The target is a GntR family transcriptional regulator from Anaerofustis, whose residues are written without a prefix: MGWEFKSDRPIYLQLASYIERDILKGKYKAADKLASVREFASIANVNPNTVQKAFSELEKNNIVFSSRTSGRFVTEDENVIKERRKLLAREYVDDFLLKMREIGFNDEDIISVIKEAVGGKKDE

The starting antibody Fv has heavy (H:) and light (L:) chains, each numbered sequentially: VH: EVQLVQSGAEVKKPGSSVKVSCKASGGTISSYLISWVRQAPGQGLEWMGVILPSRGLLDYAQKFQGRVTITADESTSTAYMELSSLRSEDTAVYYCARRKPGFGSGPFDYWGQGTLVTVSS VL: NFMLTQPHSVSESPGKTVTISCTRSSGSISDNYVQWYQQRPGSAPTTVIYRDNKRPSGVPDRFSGSIDSSSNSASLTISGLKTEDEADYYCQSQEISTPYTVFGGGTKLTVL

In silico complex, binder last:
Amino acid sequence: MGWEFKSDRPIYLQLASYIERDILKGKYKAADKLASVREFASIANVNPNTVQKAFSELEKNNIVFSSRTSGRFVTEDENVIKERRKLLAREYVDDFLLKMREIGFNDEDIISVIKEAVGGKKDE
Amino acid sequence: EVQLVQSGAEVKKPGSSVKVSCKASGGTISSYLISWVRQAPGQGLEWMGVILPSRGLLDYAQKFQGRVTITADESTSTAYMELSSLRSEDTAVYYCARRKPGFGSGPFDYWGQGTLVTVSS
Amino acid sequence: NFMLTQPHSVSESPGKTVTISCTRSSGSISDNYVQWYQQRPGSAPTTVIYRDNKRPSGVPDRFSGSIDSSSNSASLTISGLKTEDEADYYCQSQEISTPYTVFGGGTKLTVL
Repeated sequence: MGWEFKSDRPIYLQLASYIERDILKGKYKAADKLASVREFASIANVNPNTVQKAFSELEKNNIVFSSRTSGRFVTEDENVIKERRKLLAREYVDDFLLKMREIGFNDEDIISVIKEAVGGKKDE
Repeated sequence: EVQLVQSGAEVKKPGSSVKVSCKASGGTISSYLISWVRQAPGQGLEWMGVILPSRGLLDYAQKFQGRVTITADESTSTAYMELSSLRSEDTAVYYCARRKPGFGSGPFDYWGQGTLVTVSS
Repeated sequence: NFMLTQPHSVSESPGKTVTISCTRSSGSISDNYVQWYQQRPGSAPTTVIYRDNKRPSGVPDRFSGSIDSSSNSASLTISGLKTEDEADYYCQSQEISTPYTVFGGGTKLTVL
């Protein structure tokens, strides 16, 4: 049993997000060949059209490309992978800041919360 | 100390095929992008396609799709390019060139010496 | 799919400076690295500039590369021209995130 999908968002966007995270964390390396549409559809228990749409989203972001001859691959350009990771991290930060401000935190308090969370515990 | 050594010149008749080899001495081809590039007399460089053997990546320029076949034998560190249905305009020097993957558009760091293929009736 | 357009030929006297342009037809020149190759008659190309403006070991510092985003072009500049610089010069770039490669049409440099 692989990925879980929520009903409040399109499945193909969730699937694209799962595959992208696997690439960004290094499960798929630069230039790795991705499994076929049929294989992903079986693994994720989704319609093949959903997988095709997910791949199209990944191609729009340049994280995946299609060879007419040999299938779909993670980009061979590690700089593209690094920049996508930075972009996603910024999105998490922006969402975090929005949510903290919604409950009344100012910037100084937000920084203090982050320092306590990070500085009180080393990555073990 | 890596060298890309290509097979010798060939004279071919129209309609036939040619297979050019490119052997890496002092190195490997498995983890490298190996491209084939041709140059007709008095003309510029024309990219034909690429193989990355360790990943199974293979792609061709649209112009050559259907006529070109690029393969590799990792055990002999040799790449091959086969061009079928030859015409007189396929007369050119054919080069193999190697590039390291992982950092996008880096340079071709090694080139073969070139193989002249002459197509004449 | 994009093209790289170079002047067909350029010429200049020994000791002078020449600049060879390379204009990209679509997509940004700044988003992909540009390489420059020198080719003498009967020989395979050799790299003189890689990643826009870097020189391989053994290439004289009179060779330099630059990018102009406003004209969507790259340039190879050769100062202090020597007769040995007489050759064909090609720019090269790629589609973003892919190994698909494009060469410029080439420029014949004559040193008079």

All structures and effects described here are computational predictions, assessed at the binding interface rather than measured.

The first mutant, L:S97Y, replaces a CDR-L3 serine that lies against N62 and V80 and hydrogen-bonds to the N62 backbone and, through its own backbone, to T75. The modelled interaction becomes much weaker, so the starting design remains the template. No reliable binding mode emerges, suggesting that the ring is too large for this site.

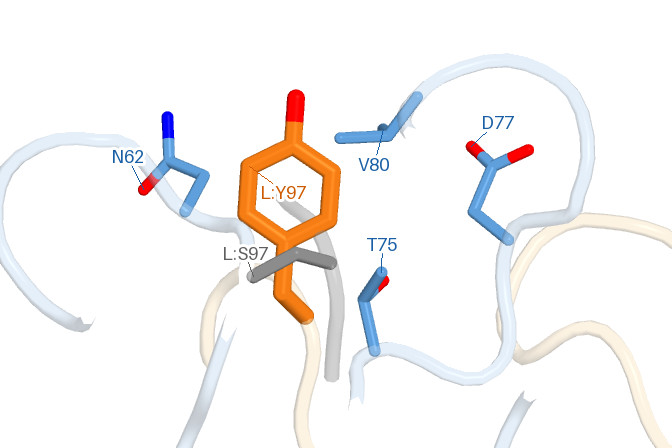
L:S97Y is shown with N62, T75, D77 and V80, with the old side chain gray, the new one orange and target residues blue. Dashes in these pictures mark polar contacts in a single prediction; the text goes by what most predictions agree on, which may be fewer bonds.

H:G102I and L:T98S alter a CDR-H3 glycine that forms backbone hydrogen bonds with E76 and E78, and a threonine resting on F65. The pair is predicted to be strongly deleterious. The antibody cannot be placed confidently; isoleucine may obstruct the close backbone approach, although its effect is not isolated.

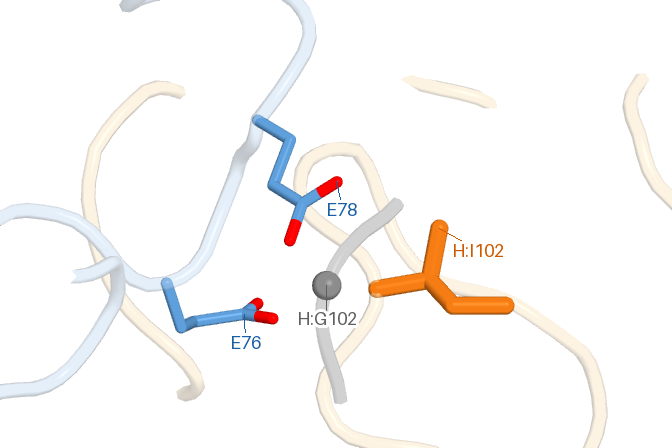
H:G102I is overlaid on the template's pose beside E76 and E78.

L:N32G removes a CDR-L1 side chain that has no persistent target contact. The prediction is neutral, and the template is kept. Glycine makes no steady contact either, and new contacts elsewhere, from H:D59 to R68 and T69 and from L:Y100 to F65, bring no net benefit.

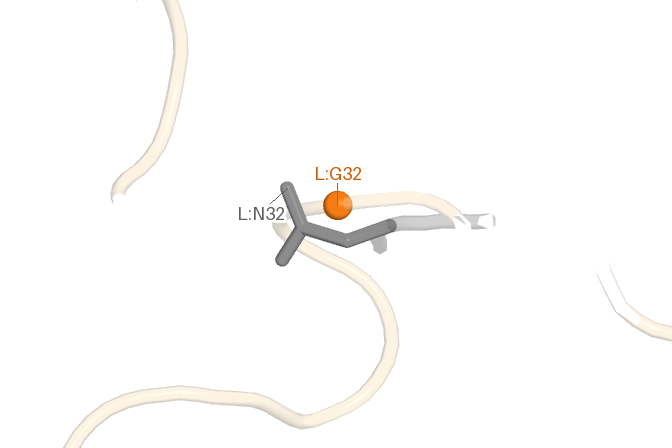
L:N32G is shown with no target residue close enough to draw.

L:S97V returns to the serine contacting N62, T75 and V80. A much weaker interaction is predicted, with no dependable pose. Valine lacks the hydroxyl and branches next to the backbone, which may crowd the approach to T75.

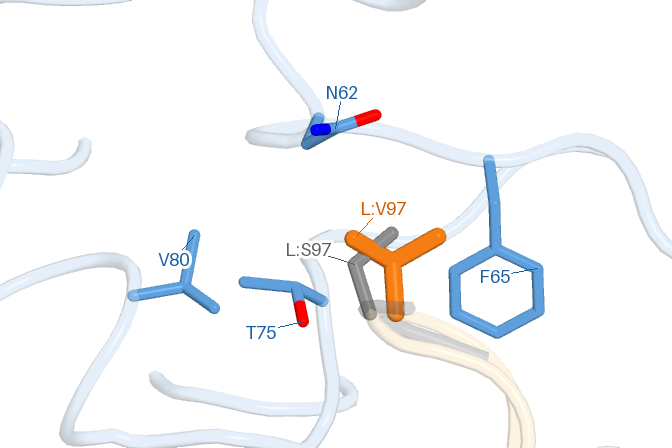
L:S97V appears among N62, F65, T75 and V80.

In CDR-H2, H:R55K exchanges an arginine that packs against A31 and forms a salt bridge with D32. The modelled interaction gets stronger, and this mutant becomes the template. Lysine preserves both the packing and the charge pairing, so the contacts do not explain the gain.

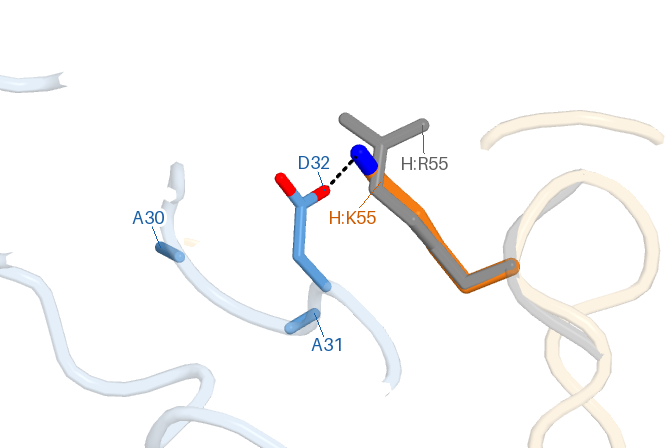
H:R55K is drawn beside A30, A31 and D32.

L:S97P and L:T98S change the serine bonded to N62 and T75 and its neighbour on F65. Together they are predicted to be neutral and are not retained. Proline loses the N62 hydrogen bond but keeps that to T75, packs against N62, F65 and T75, and gains a backbone bond with E76. L:S98 still meets F65, while L:I96 leaves N62. These gains and losses plausibly cancel.

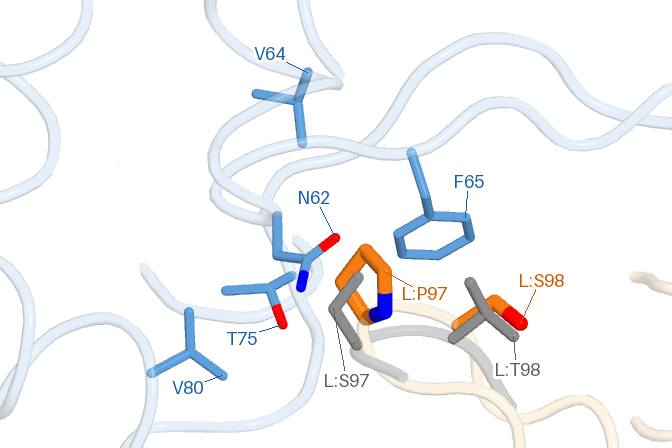
L:S97P and L:T98S are shown with N62, V64, F65, T75 and V80.

H:P101G and H:F103V flank H:G102, where the proline grazes E76 and the phenylalanine brushes D77, E78 and N79. The modelled interaction weakens sharply. No convincing complex forms, perhaps because these residues shape the loop despite their marginal contacts.

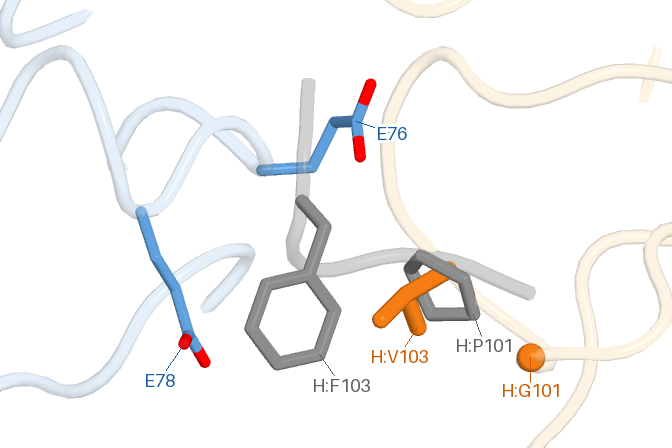
H:P101G and H:F103V are superimposed on the template's pose near E76 and E78.

H:K55I and L:P99I replace the lysine at A31 and D32 and a proline lying on F65. This combination is predicted to be highly deleterious, and its pose is uncertain. Isoleucine cannot form the salt bridge, and losing proline may loosen CDR-L3; either could be responsible.

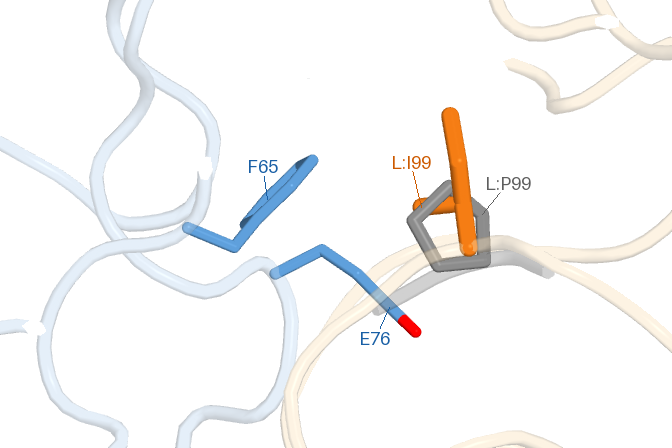
L:P99I is laid onto the template's pose next to F65 and E76.

H:S105P changes a CDR-H3 serine without stable contacts, while L:S97G trims the serine at N62 and T75. The pair is predicted to be beneficial, and both mutations enter the template. H:P105 lightly touches D77. L:G97 gives up N62, retains the T75 bond and gains a backbone bond with E76, although H:G102 loses part of its bonding to E76. Glycine may allow a closer approach while proline stiffens CDR-H3, but their contributions cannot be separated.

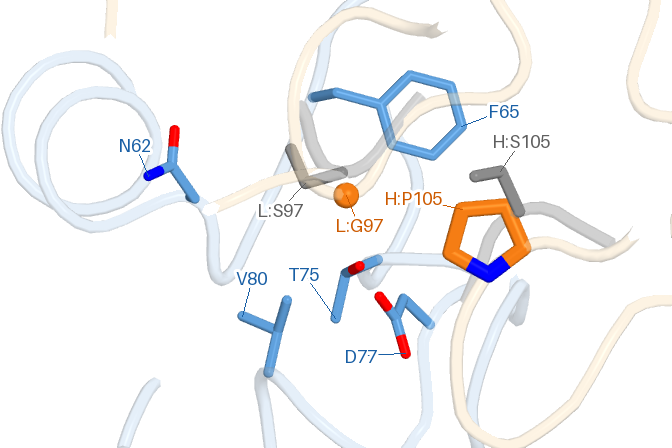
L:S97G and H:S105P appear with N62, F65, T75, D77 and V80.

H:L33D and H:L52I replace leucines in glancing contact with E76 and A31, respectively. The modelled interaction is far weaker, with no well-defined pose. Repulsion between the new aspartate and E76 is a plausible cause, though the altered branching at H:52 may contribute.

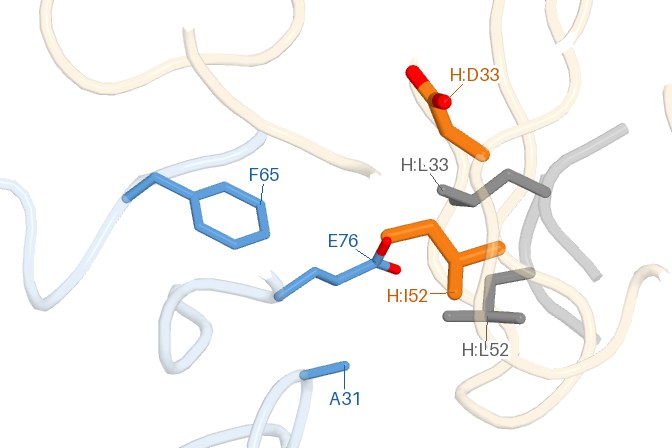
H:L33D and H:L52I are drawn with A31, F65 and E76.

H:K55R restores arginine at the contact with A31 and D32, alongside L:N32S at a position with no steady partner. The modelled interaction is essentially unchanged, and the template stands. Arginine keeps the same contacts and serine adds none, suggesting that either positive residue can serve at H:55 despite lysine's earlier advantage.

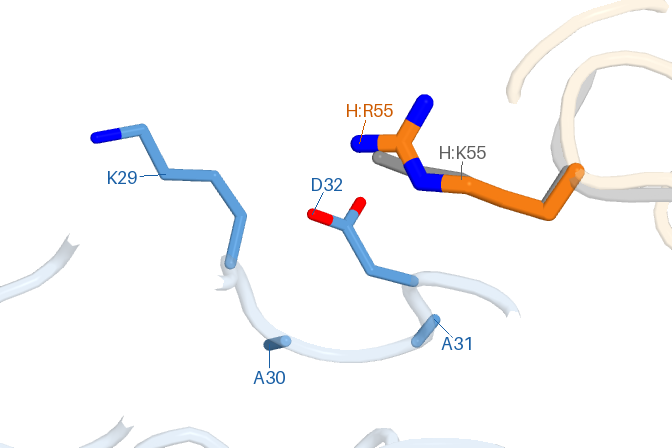
H:K55R is shown near K29, A30, A31 and D32.

H:G104D adds a side chain to a glycine whose backbone hydrogen-bonds to D77 in the current template. The mutation is predicted to be deleterious. That bond disappears, aspartate only skims N79, and H:F103 loses its packing against N79. A carboxylate probably suits neither the loop's geometry nor the acidic stretch from E76 to E78.

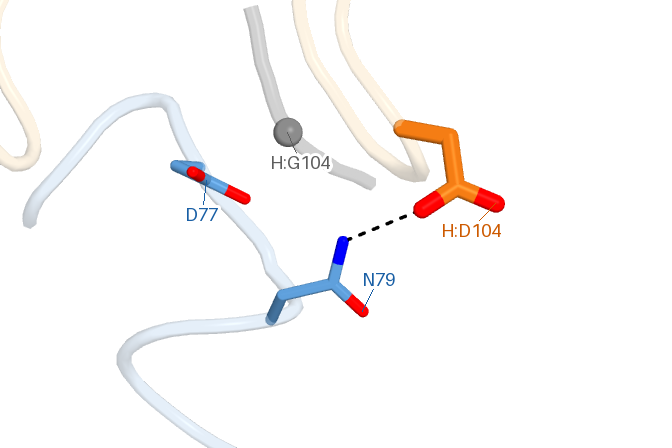
H:G104D is drawn beside D77 and N79.

L:I96W enlarges a CDR-L3 residue that rests against N62. The result is a much weaker modelled interaction. Tryptophan reaches both N62 and V80, but L:G97 loses its backbone bond with E76, so the bulky ring may displace the loop.

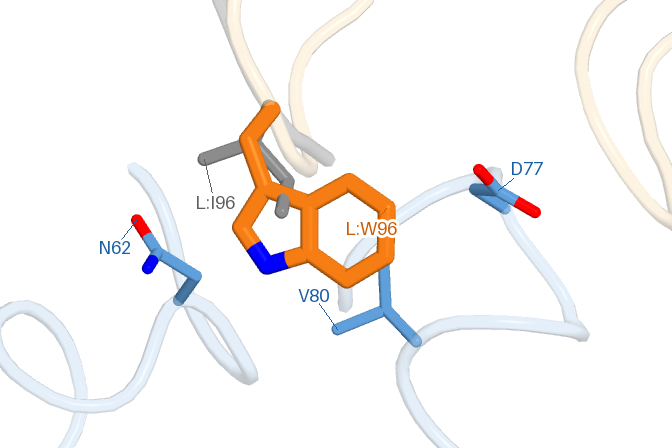
L:I96W appears with N62, D77 and V80.

H:L52W and H:G56K alter CDR-H2, where the leucine grazes A31 and the glycine grazes S70 and F73. The prediction is strongly deleterious. Tryptophan packs against A31 and E76, while lysine remains as peripheral as glycine. These contacts do not account for the loss, though crowding or backbone strain might.

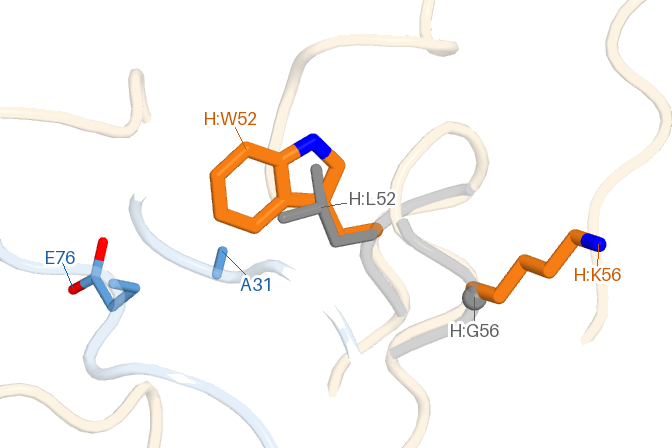
H:L52W and H:G56K are shown with A31 and E76.

H:F103R replaces the ring now packed against E78 and N79, and L:E95I replaces a glutamate with no lasting contact. The modelled interaction strengthens, and both mutations are carried forward. Arginine only brushes D77, E78 and N79, and isoleucine has no steady partner, but H:P105 settles against D77 and L:P99 against E76. Adding a positive charge and removing a negative one may suit this acidic surface, although neither mutation is tested alone.

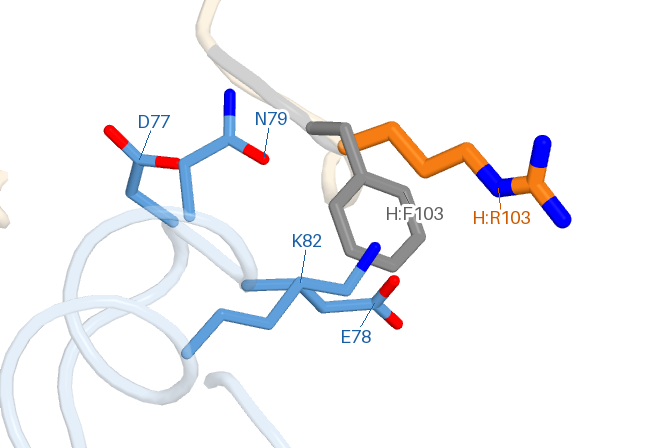
H:F103R is drawn with D77, E78, N79 and K82.

H:P105L and L:G97S replace the proline on D77 and the glycine bonded to T75. The modelled interaction gets weaker, and neither is kept. Leucine still meets D77 and serine recovers its N62 contacts, but L:P99 loses E76. The proline and glycine together may therefore matter more for loop shape than for direct contact.

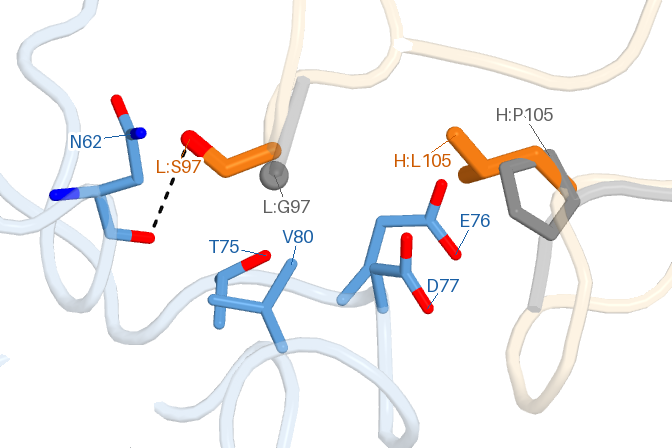
L:G97S and H:P105L appear with N62, T75, E76, D77 and V80.

The best design carries H:R55K, H:F103R, H:S105P, L:E95I and L:S97G. Its modelled interaction is much stronger than that of the starting design, and its interface is predicted with moderate confidence.

Its sequence is: VH: EVQLVQSGAEVKKPGSSVKVSCKASGGTISSYLISWVRQAPGQGLEWMGVILPSKGLLDYAQKFQGRVTITADESTSTAYMELSSLRSEDTAVYYCARRKPGRGPGPFDYWGQGTLVTVSS VL: NFMLTQPHSVSESPGKTVTISCTRSSGSISDNYVQWYQQRPGSAPTTVIYRDNKRPSGVPDRFSGSIDSSSNSASLTISGLKTEDEADYYCQSQIIGTPYTVFGGGTKLTVL

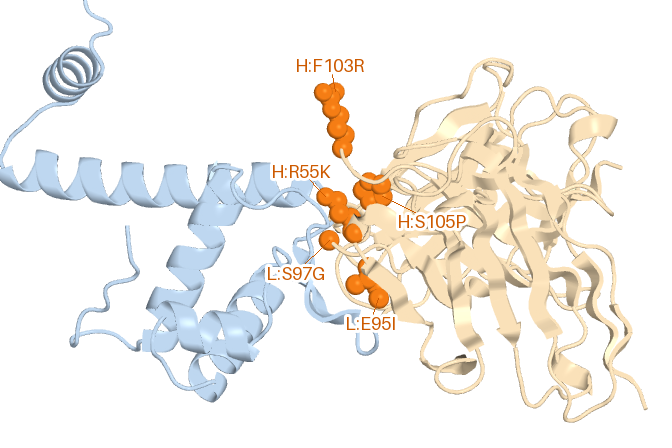
The final complex shows the target in pale blue and the binder in pale orange, with side chains that differ from the start as orange spheres.

Against this target, the predictions favor close backbone contact along T75 to D77, supported by nonpolar packing around F65. In CDR-H2, they favor a positive residue at H:55 opposite D32, with H:L57 covering F65 and F73 and the H:L58 backbone bonding to S67 and S70, although these leucines are never varied. In CDR-H3, H:R99 pairs with E76, and glycines at H:102 and H:104 supply backbone bonds to E76 and D77. In CDR-L3, L:Q94 bonds to E76, a moderately sized hydrophobic residue at L:96 meets N62 and V80, and L:T98, L:P99 and L:Y100 gather on F65.

Glycine at L:97 with proline at H:105 is favored as a pair, as is arginine at H:103 with isoleucine at L:95. The predictions disfavor aromatic or beta-branched residues at L:97, tryptophan at L:96, added acids near E76 and D77, and mutants that replace the interface glycines. Extra side-chain contact alone does not ensure a stronger predicted interaction.